Q: The target is the bacterial PRD domain protein EF_0829/AHA_3910, or possibly one domain of it: MQLEDRLMILKEAGQIDEEVFTNVNKIIFMMKEEYNIELTEENGAMLVTHLSIALQRIKKGEIINQLDKEIFSQVKDNKFYKISEDIVNNIENLINVLIPFNEKVYIVMHLCALLEK

The starting design is an antibody Fv: VH: QVQLQQSGPRLVRPSQTLSLTCAISGDSLTNLFSSWSWIRQSPSRGLEWLGRTFYDGSLKNDYAVSVKSRITVNPDTSRNQFTLQLNSVTPEDTALYYCARWAIVRVGDTYTRRFYWGQGTLVTVSS VL: QSALTQPASVSGSPGQSITISCTGTSSNIGGLNRVNWYQQHPDKAPKVLLYEVSKRPSGVSSRFSGSKSGNTASLTISGLQAEDQADYHCSSYQEPEGRVFGGGTKLTVL

Predicted complex (target, then binder):
């Protein structure tokens, strides 16, 4: 399965709408063009799935009310924390969406895991 | 100091392969967040991005649609250089060819964008 | 044949502000925040002035600023100086084509 197929399945299952589908494809393209990282099913399935669901949740106004403190502590100490924050800031600017702090932390966690490979 | 030094023939006959080399000093082809590109410039078409190699855990290539059937960019990590091959050239491929690097680099606590260009090589495709 | 449209030339006097436009489509400039601007003096390689619409690399003067509205990006040079006389290019990404460029603008400082 390719990442494009994964996104199509999420959309056809009603988990994301057309706007989120389009925005995640823009983000995949931005990662390759701005950060020189090609996302694939092998390296990016978890990030892309989480990001898709998070963006749909944000669009619906559904908020993660609790942040796992242990996760946040691990993420802050990761050597890729700062570049992952930069990526999230560029995502916000690319798609014109403000990402709440708790959502950012989990997206940054997935980005750190991607970059650890 | 990162430097990009170009080399290769300046005259190529139609239907032959244009081949240029970009040698890198002060940086590595396999630095994460770096991209190594070929860009050309002609009076009729202006600037054109042709393709690149980049490293994200493995070396990968990316090519402009307009030349995708004719182009190869070959990274050579042992010599720290990358080459452009453009097959089946015509006079329309006459241009000033640049290699270029752009990258995100860490400076202290933060990240910045760095951009570097080779000196340019004017290649004429003519009988 | 340029994917992005720039005026062929602009001119200004020292101390003035000038703006160079770069017009594309919703598939490039309008839909993406990936506009770059380049300065090119005669017989030199291009130099990146701005990336991601408005961001300046280290060492680029704050006299250079960028913006976009709809499908049009703009480079503004304030406090025009003689050394600003050069060619200026814009670029943006467009799937599946990759990075596409404007035709270039010659700036003359009078």
């Amino acid at each position: 399965m390719q990442l494009e197929d994964r996104l199509m399945i999420l959309k056809e299952a009603g988990q994301i709408d057309e706007e989120v589908f389009t925005n995640v494809n823009k983000i995949i393209f931005m990662m390759k063009e701005e950060y020189n990282i090609e996302l694939t099913e092998e390296n990016g399935a978890m990030l892309v799935t989480h990001l898709s669901i998070a963006l749909q949740r944000i669009k619906k106004g559904e908020i993660i009310n609790q942040l796992d403190k242990e996760i946040f502590s691990q993420v802050k100490d990761n050597k890729f924390y700062k570049i992952s924050e930069d990526i999230v800031n560029n995502i916000e600017n690319l798609i014109n969406v403000l990402i709440p702090f708790n959502e950012k932390v989990y997206i940054v966690m997935h980005l750190c895991a991607l970059l650890e490979k | 100091q990162v430097q990009l030094q170009q080399s290769g023939p300046r005259l190529v006959r139609p239907s032959q392969t244009l081949s240029l080399t970009c040698a890198i000093s002060g940086d590595s082809l396999t630095n994460l967040f770096s991209s190594w590109s070929w860009i050309r410039q002609s009076p009729s078409r202006g600037l054109e991005w042709l393709g690149r190699t980049f490293y994200d855990g493995s070396l990968k290539n990316d090519y402009a649609v307009s030349v995708k059937s004719r182009i190869t960019v070959n990274p050579d990590t042992s010599r720290n250089q990358f080459t452009l091959q453009l097959n089946s050239v015509t006079p329309e491929d006459t241009a000033l060819y640049y290699c270029a690097r752009w990258a995100i680099v860490r400076v202290g606590d933060t990240y910045t964008r760095r951009f570097y260009w080779g000196q340019g090589t004017l290649v004429t495709v003519s009988s | 044949q340029s994917a992005l449209t720039q005026p062929a030339s602009v001119s200004g006097s020292p101390g003035q502000s000038i703006t160079i436009s770069c017009t594309g489509t919703s598939s490039n400039i309008g839909g993406l925040n990936r506009v770059n601007w380049y300065q090119q003096h005669p017989d030199k390689a291009p130099k990146v002035l701005l990336y991601e619409v408005s961001k300046r690399p280290s060492g680029v003067s704050s006299r250079f600023s960028g913006s976009k509205s709809g499908n049009t990006a703009s480079l503004t040079i304030s406090g025009l100086q003689a050394e600003d006389q050069a060619d200026y290019h814009c670029s943006s990404y467009q799937e599946p084509e990759g990075r596409v460029f404007g035709g270039g603008t010659k700036l003359t400082v009078l």

How does it sit on the target?

A: Every structure and binding outcome here is predicted, and none is measured. Numbering is sequential along each chain; H: and L: mark the antibody's heavy and light chains, and residues without a prefix are the target's.

CDR-H1 and CDR-H2 gather around the target loop from Asn36 to Glu38, while CDR-H3 reaches Tyr35, Lys82 and Ile83. The light chain lies against a helix bearing Phe29, Met30, Glu33 and Glu34. Each step mutates the parent, meaning the best design so far.

Q: What happens with H:Ser35 to Asn in CDR-H1, together with H:Lys60 to Asn in CDR-H2?

A: Predicted binding is far weaker, so the parent stays. H:Ser35 only grazes Asn36, but H:Lys60 forms a salt bridge with Glu38 that neutral asparagine cannot replace. That may be the cost, though the mutations come together and the variant cannot be placed reliably on the target.

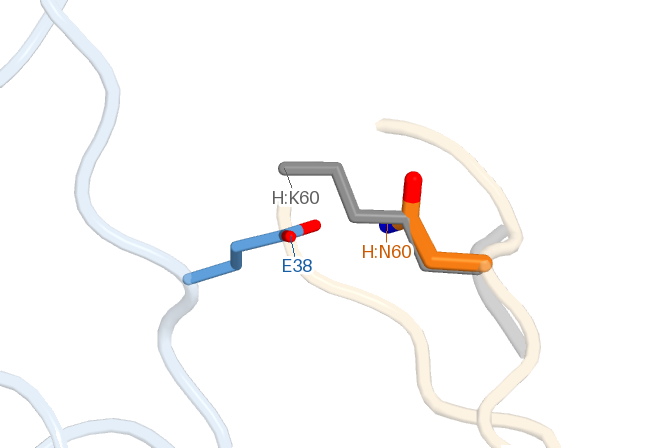
H:Lys60 to Asn near Glu38, overlaid on the parent's pose, with the old side chain gray, the new one orange and the target blue. Only one of the repeated predictions is pictured each time, with dashes for its possible hydrogen bonds; only those that persist from model to model count as bonds in the text.

Q: And L:Tyr93 to Leu, in CDR-L3?

A: It comes out ahead in the prediction and becomes the parent. Tyrosine rests against Phe29 and Glu33, hydrogen bonding to the latter. Leucine gives up that bond, keeps both neighbors and also touches Glu34, suggesting that nonpolar fit matters more here than a hydroxyl.

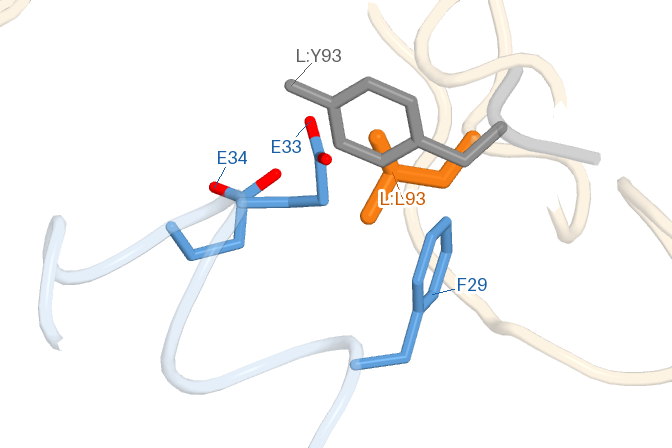
L:Tyr93 to Leu beside Phe29, Glu33 and Glu34.

Q: What about L:Leu32 to Val, in CDR-L1?

A: Predicted binding weakens, and leucine stays. Leucine lies against Lys26, while valine touches both Lys26 and Leu94, so the contacts alone do not explain the loss.

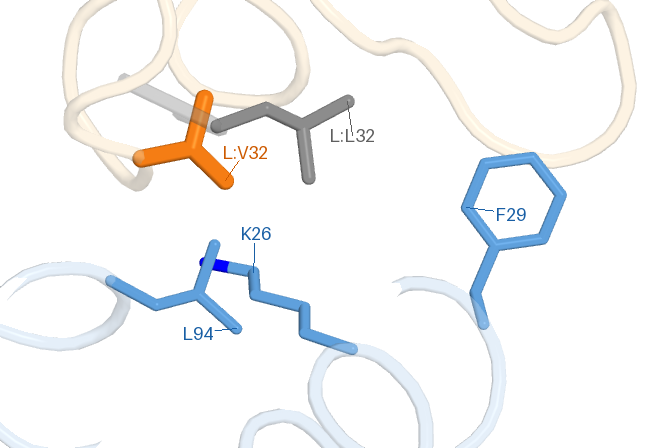
L:Leu32 to Val with Lys26, Phe29 and Leu94.

Q: How does H:Arg52 to Gln fare, in CDR-H2?

A: It falls far behind in the prediction and is dropped. Arginine hydrogen bonds to Asn36 and the backbone of Lys32, whereas the variant has no dependable pose. Glutamine probably lacks the reach or charge this site needs.

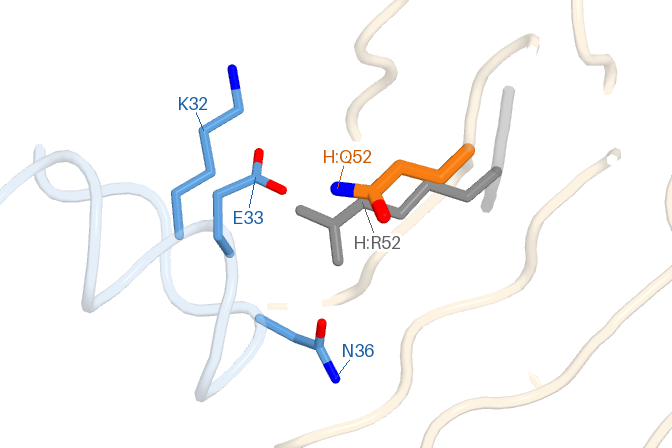
H:Arg52 to Gln near Lys32, Glu33 and Asn36.

Q: What comes of pairing H:Leu32 to Arg in CDR-H1 with L:Leu32 to Tyr?

A: Predicted binding is stronger, and both carry forward. H:Leu32 has no lasting contact, while the arginine hydrogen bonds through its backbone to Asn36. L:Tyr32 keeps leucine's contact with Lys26 and adds Phe29 and Leu94. A broad ring plausibly suits that hydrophobic patch, but neither mutation can take the credit alone.

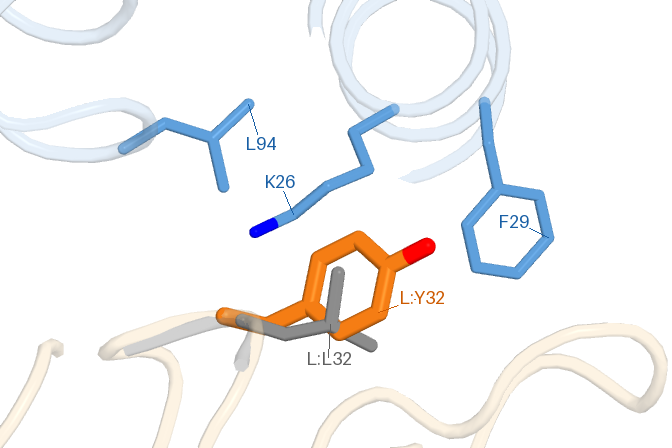
L:Leu32 to Tyr among Lys26, Phe29 and Leu94.

Q: And H:Arg52 to Glu?

A: This gives far weaker predicted binding, so arginine remains. The bonds to Lys32 and Asn36 vanish, and the new negative charge sits near Glu33, which probably repels it. The pose also shifts, and H:Arg113 loses its hydrogen bond to Tyr35 and its salt bridge with Asp86.

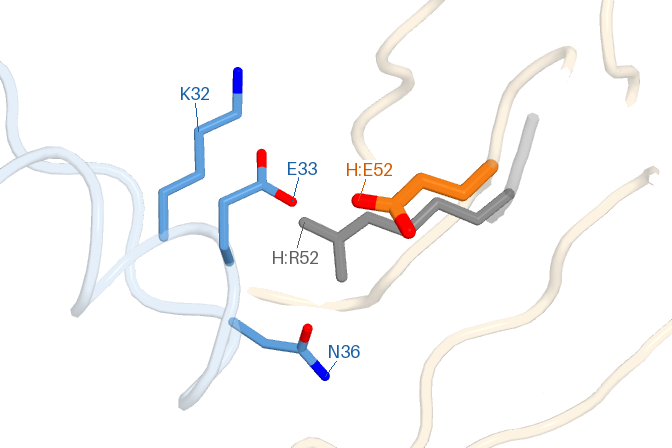
H:Arg52 to Glu near Lys32, Glu33 and Asn36.

Q: What about H:Ser35 to Leu, with L:Gly31 to Val in CDR-L1?

A: The pair comes out far behind in the prediction and is discarded. Leucine, like serine, scarcely meets the target, and valine replaces glycine's backbone hydrogen bond to Lys26 with packing. H:Arg52 also loses its bonds to Lys32 and Asn36, pairing with Glu33 instead, close to the positive Lys32. Added bulk may displace that arginine, but either mutation could be responsible.

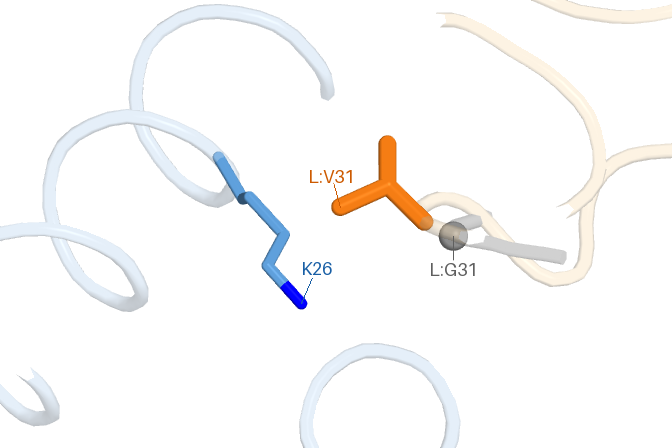
L:Gly31 to Val next to Lys26.

Q: What does H:Tyr55 to Gln do, in CDR-H2?

A: Predicted binding is about the same, and the parent stands. Both residues merely brush Asn36, so there seems little to gain or lose.

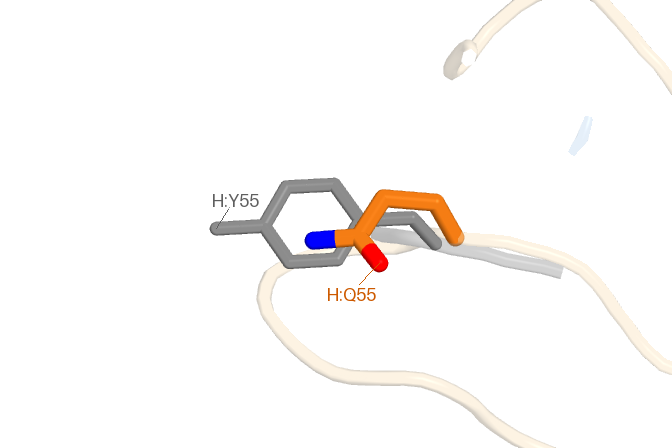
H:Tyr55 to Gln, with no target residue close enough to draw.

Q: How about L:Arg34 to Phe, in CDR-L1?

A: The prediction puts it ahead, making it the new parent. Arginine lies against Glu34 and Asn90 and hydrogen bonds to Asn90 and Asn93. Phenylalanine loses those bonds but keeps the packing and adds Met30, whose nonpolar side chain is a likely partner for the ring. The heavy chain also gains hydrophobic contacts with Phe80, Ile83 and Leu115 while losing some hydrogen bonds, so the benefit may be partly indirect.

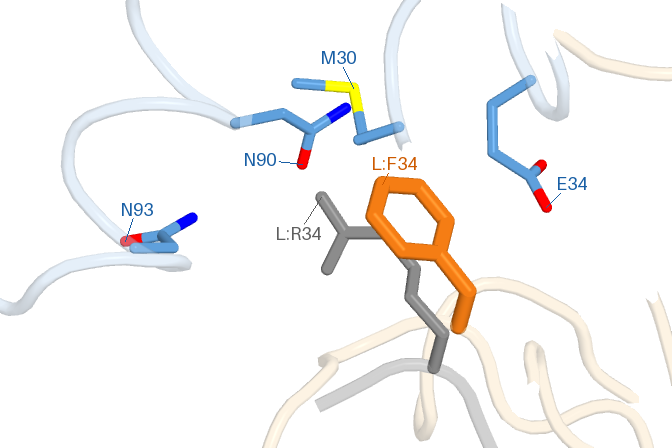
L:Arg34 to Phe with Met30, Glu34, Asn90 and Asn93.

Q: And H:Phe54 to Asn, in CDR-H2?

A: It comes out level in the prediction and is not kept. The ring touches Lys32 and Asn36, and asparagine only Asn36. Nearby, H:Arg52 trades its bond to Asn36 for one to the backbone of Glu33, so the interface may be adjusting to compensate.

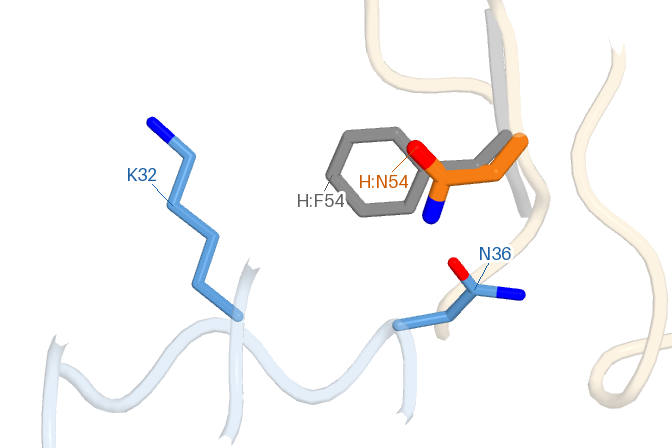
H:Phe54 to Asn beside Lys32 and Asn36.

Q: What follows from L:Glu95 to Asp, in CDR-L3?

A: Predicted binding hardly changes, and glutamate stays. Either acid rests against Phe29, so the difference in length appears unimportant.

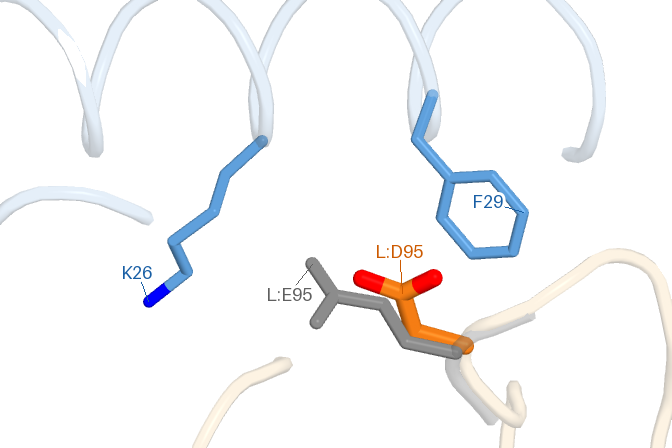
L:Glu95 to Asp near Lys26 and Phe29.

Q: What about H:Asp109 to Tyr, in CDR-H3?

A: The prediction is roughly a tie, leaving the parent in place. Both side chains only skim Lys82, probably too lightly for charge or size to count.

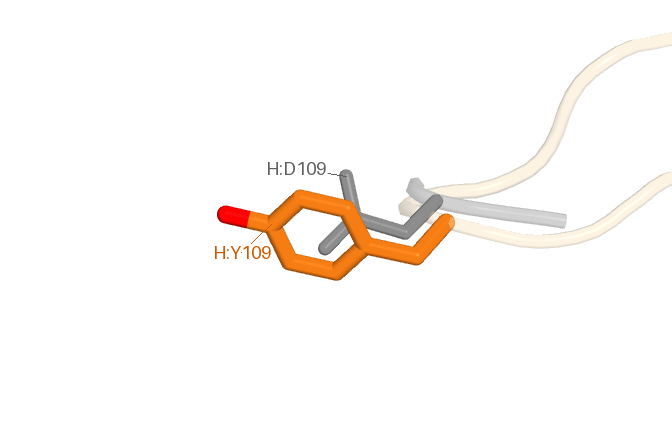
H:Asp109 to Tyr, with no target residue within drawing range.

Q: And L:Gln94 to Met, in CDR-L3?

A: Predicted binding holds steady, and the mutation is left out. Polar or nonpolar, the residue hardly reaches Phe29.

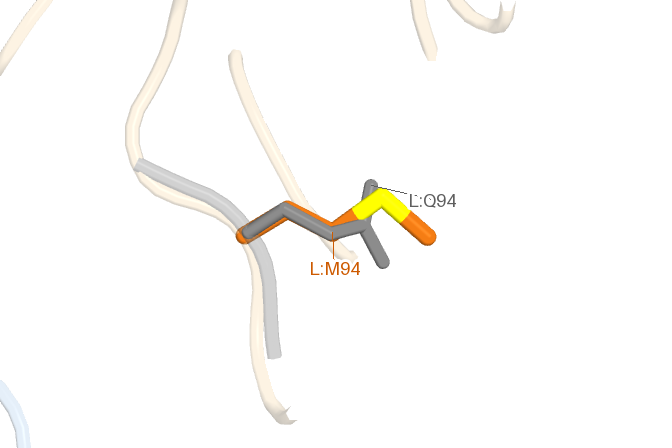
L:Gln94 to Met, with no target residue near enough to show.

Q: How does the step combining L:Leu93 to Tyr and L:Glu95 to Arg turn out?

A: It comes out behind in the prediction, so neither is adopted. The restored tyrosine keeps leucine's contacts with Phe29 and Glu33 and adds packing and hydrogen bonds with Glu34, while arginine touches Phe29 as glutamate does. Elsewhere, L:Glu52 loses its bond to Asn90 and sits near the like-charged Glu34. The result fits the earlier preference for L:Leu93, though the arginine may contribute.

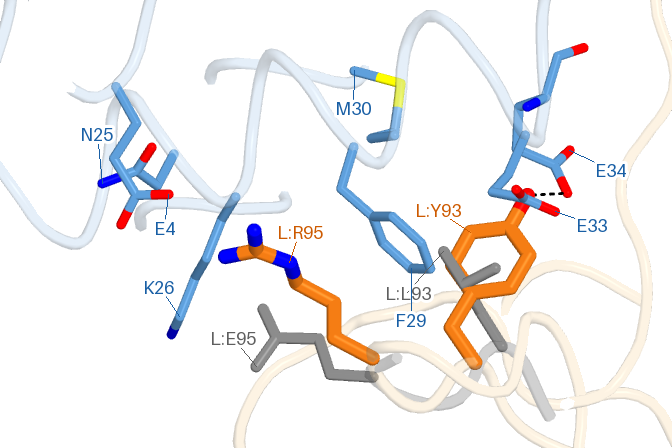
L:Leu93 to Tyr and L:Glu95 to Arg, with target residues including Phe29, Glu33 and Glu34.

Q: What of H:Phe54 to Tyr with H:Asp56 to Asn, both in CDR-H2?

A: Predicted binding is much the same, and the parent is retained. Tyrosine keeps the contact with Asn36 but not Lys32, and asparagine loses aspartate's hydrogen bond to the Glu38 backbone, only grazing the loop. Neither lost contact seems essential.

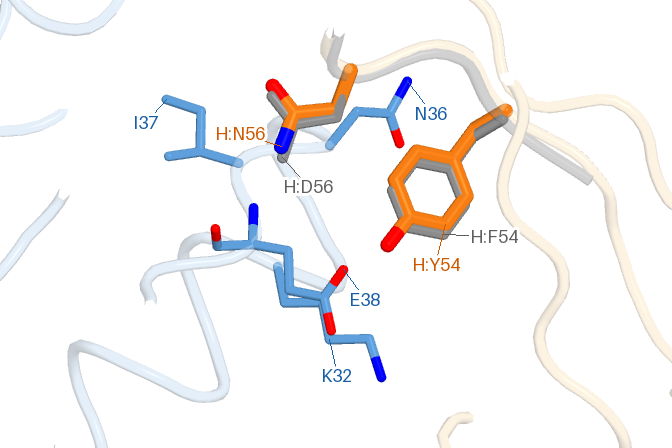
H:Phe54 to Tyr and H:Asp56 to Asn beside Lys32, Asn36, Ile37 and Glu38.

Q: And L:Gln94 to Met together with L:Pro96 to Tyr, in CDR-L3?

A: They draw even with the parent in the prediction and are not carried forward. Both positions remain at the fringe of Phe29, and even the larger ring finds no real packing.

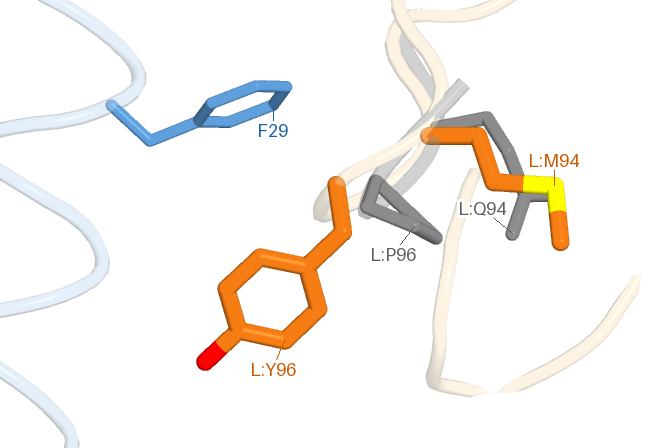
L:Gln94 to Met and L:Pro96 to Tyr near Phe29.

Q: Which design is best overall?

A: It is the one carrying H:Leu32 to Arg, L:Leu32 to Tyr, L:Arg34 to Phe and L:Tyr93 to Leu. Its predicted binding is far stronger than the starting design's, and its interface is modelled with confidence.

Its sequence is: VH: QVQLQQSGPRLVRPSQTLSLTCAISGDSLTNRFSSWSWIRQSPSRGLEWLGRTFYDGSLKNDYAVSVKSRITVNPDTSRNQFTLQLNSVTPEDTALYYCARWAIVRVGDTYTRRFYWGQGTLVTVSS VL: QSALTQPASVSGSPGQSITISCTGTSSNIGGYNFVNWYQQHPDKAPKVLLYEVSKRPSGVSSRFSGSKSGNTASLTISGLQAEDQADYHCSSLQEPEGRVFGGGTKLTVL

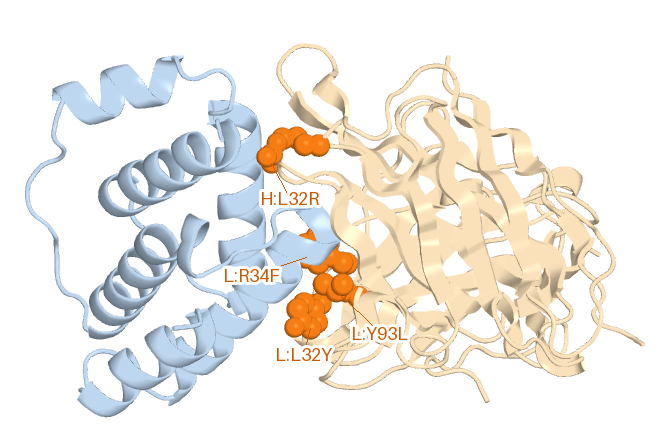
The whole final complex, with the target pale blue, the binder pale orange and the side chains that differ from the start as orange spheres.

Q: So what does this target want from a binder?

A: The predictions favor hydrophobic and aromatic side chains where the light chain meets the helices: L:Leu93 against Phe29, L:Phe34 against Met30, and L:Tyr32 across Lys26, Phe29 and Leu94, although that tyrosine is assessed only alongside H:Arg32. On the heavy chain they favor a long, positive hydrogen bond donor, H:Arg52, beside Lys32, Glu33 and Asn36. Paired mutations suggest, less firmly, keeping the salt bridge from H:Lys60 to Glu38 and leaving H:Ser35 and L:Gly31 small.

They argue against glutamine or glutamate in place of H:Arg52, valine at light position 32, and giving up L:Leu93 or L:Phe34 for the original hydrogen bonding residues. The mutations tried at the rim, at H:Tyr55, H:Asp109, L:Gln94 and L:Pro96, leave predicted binding about where it is.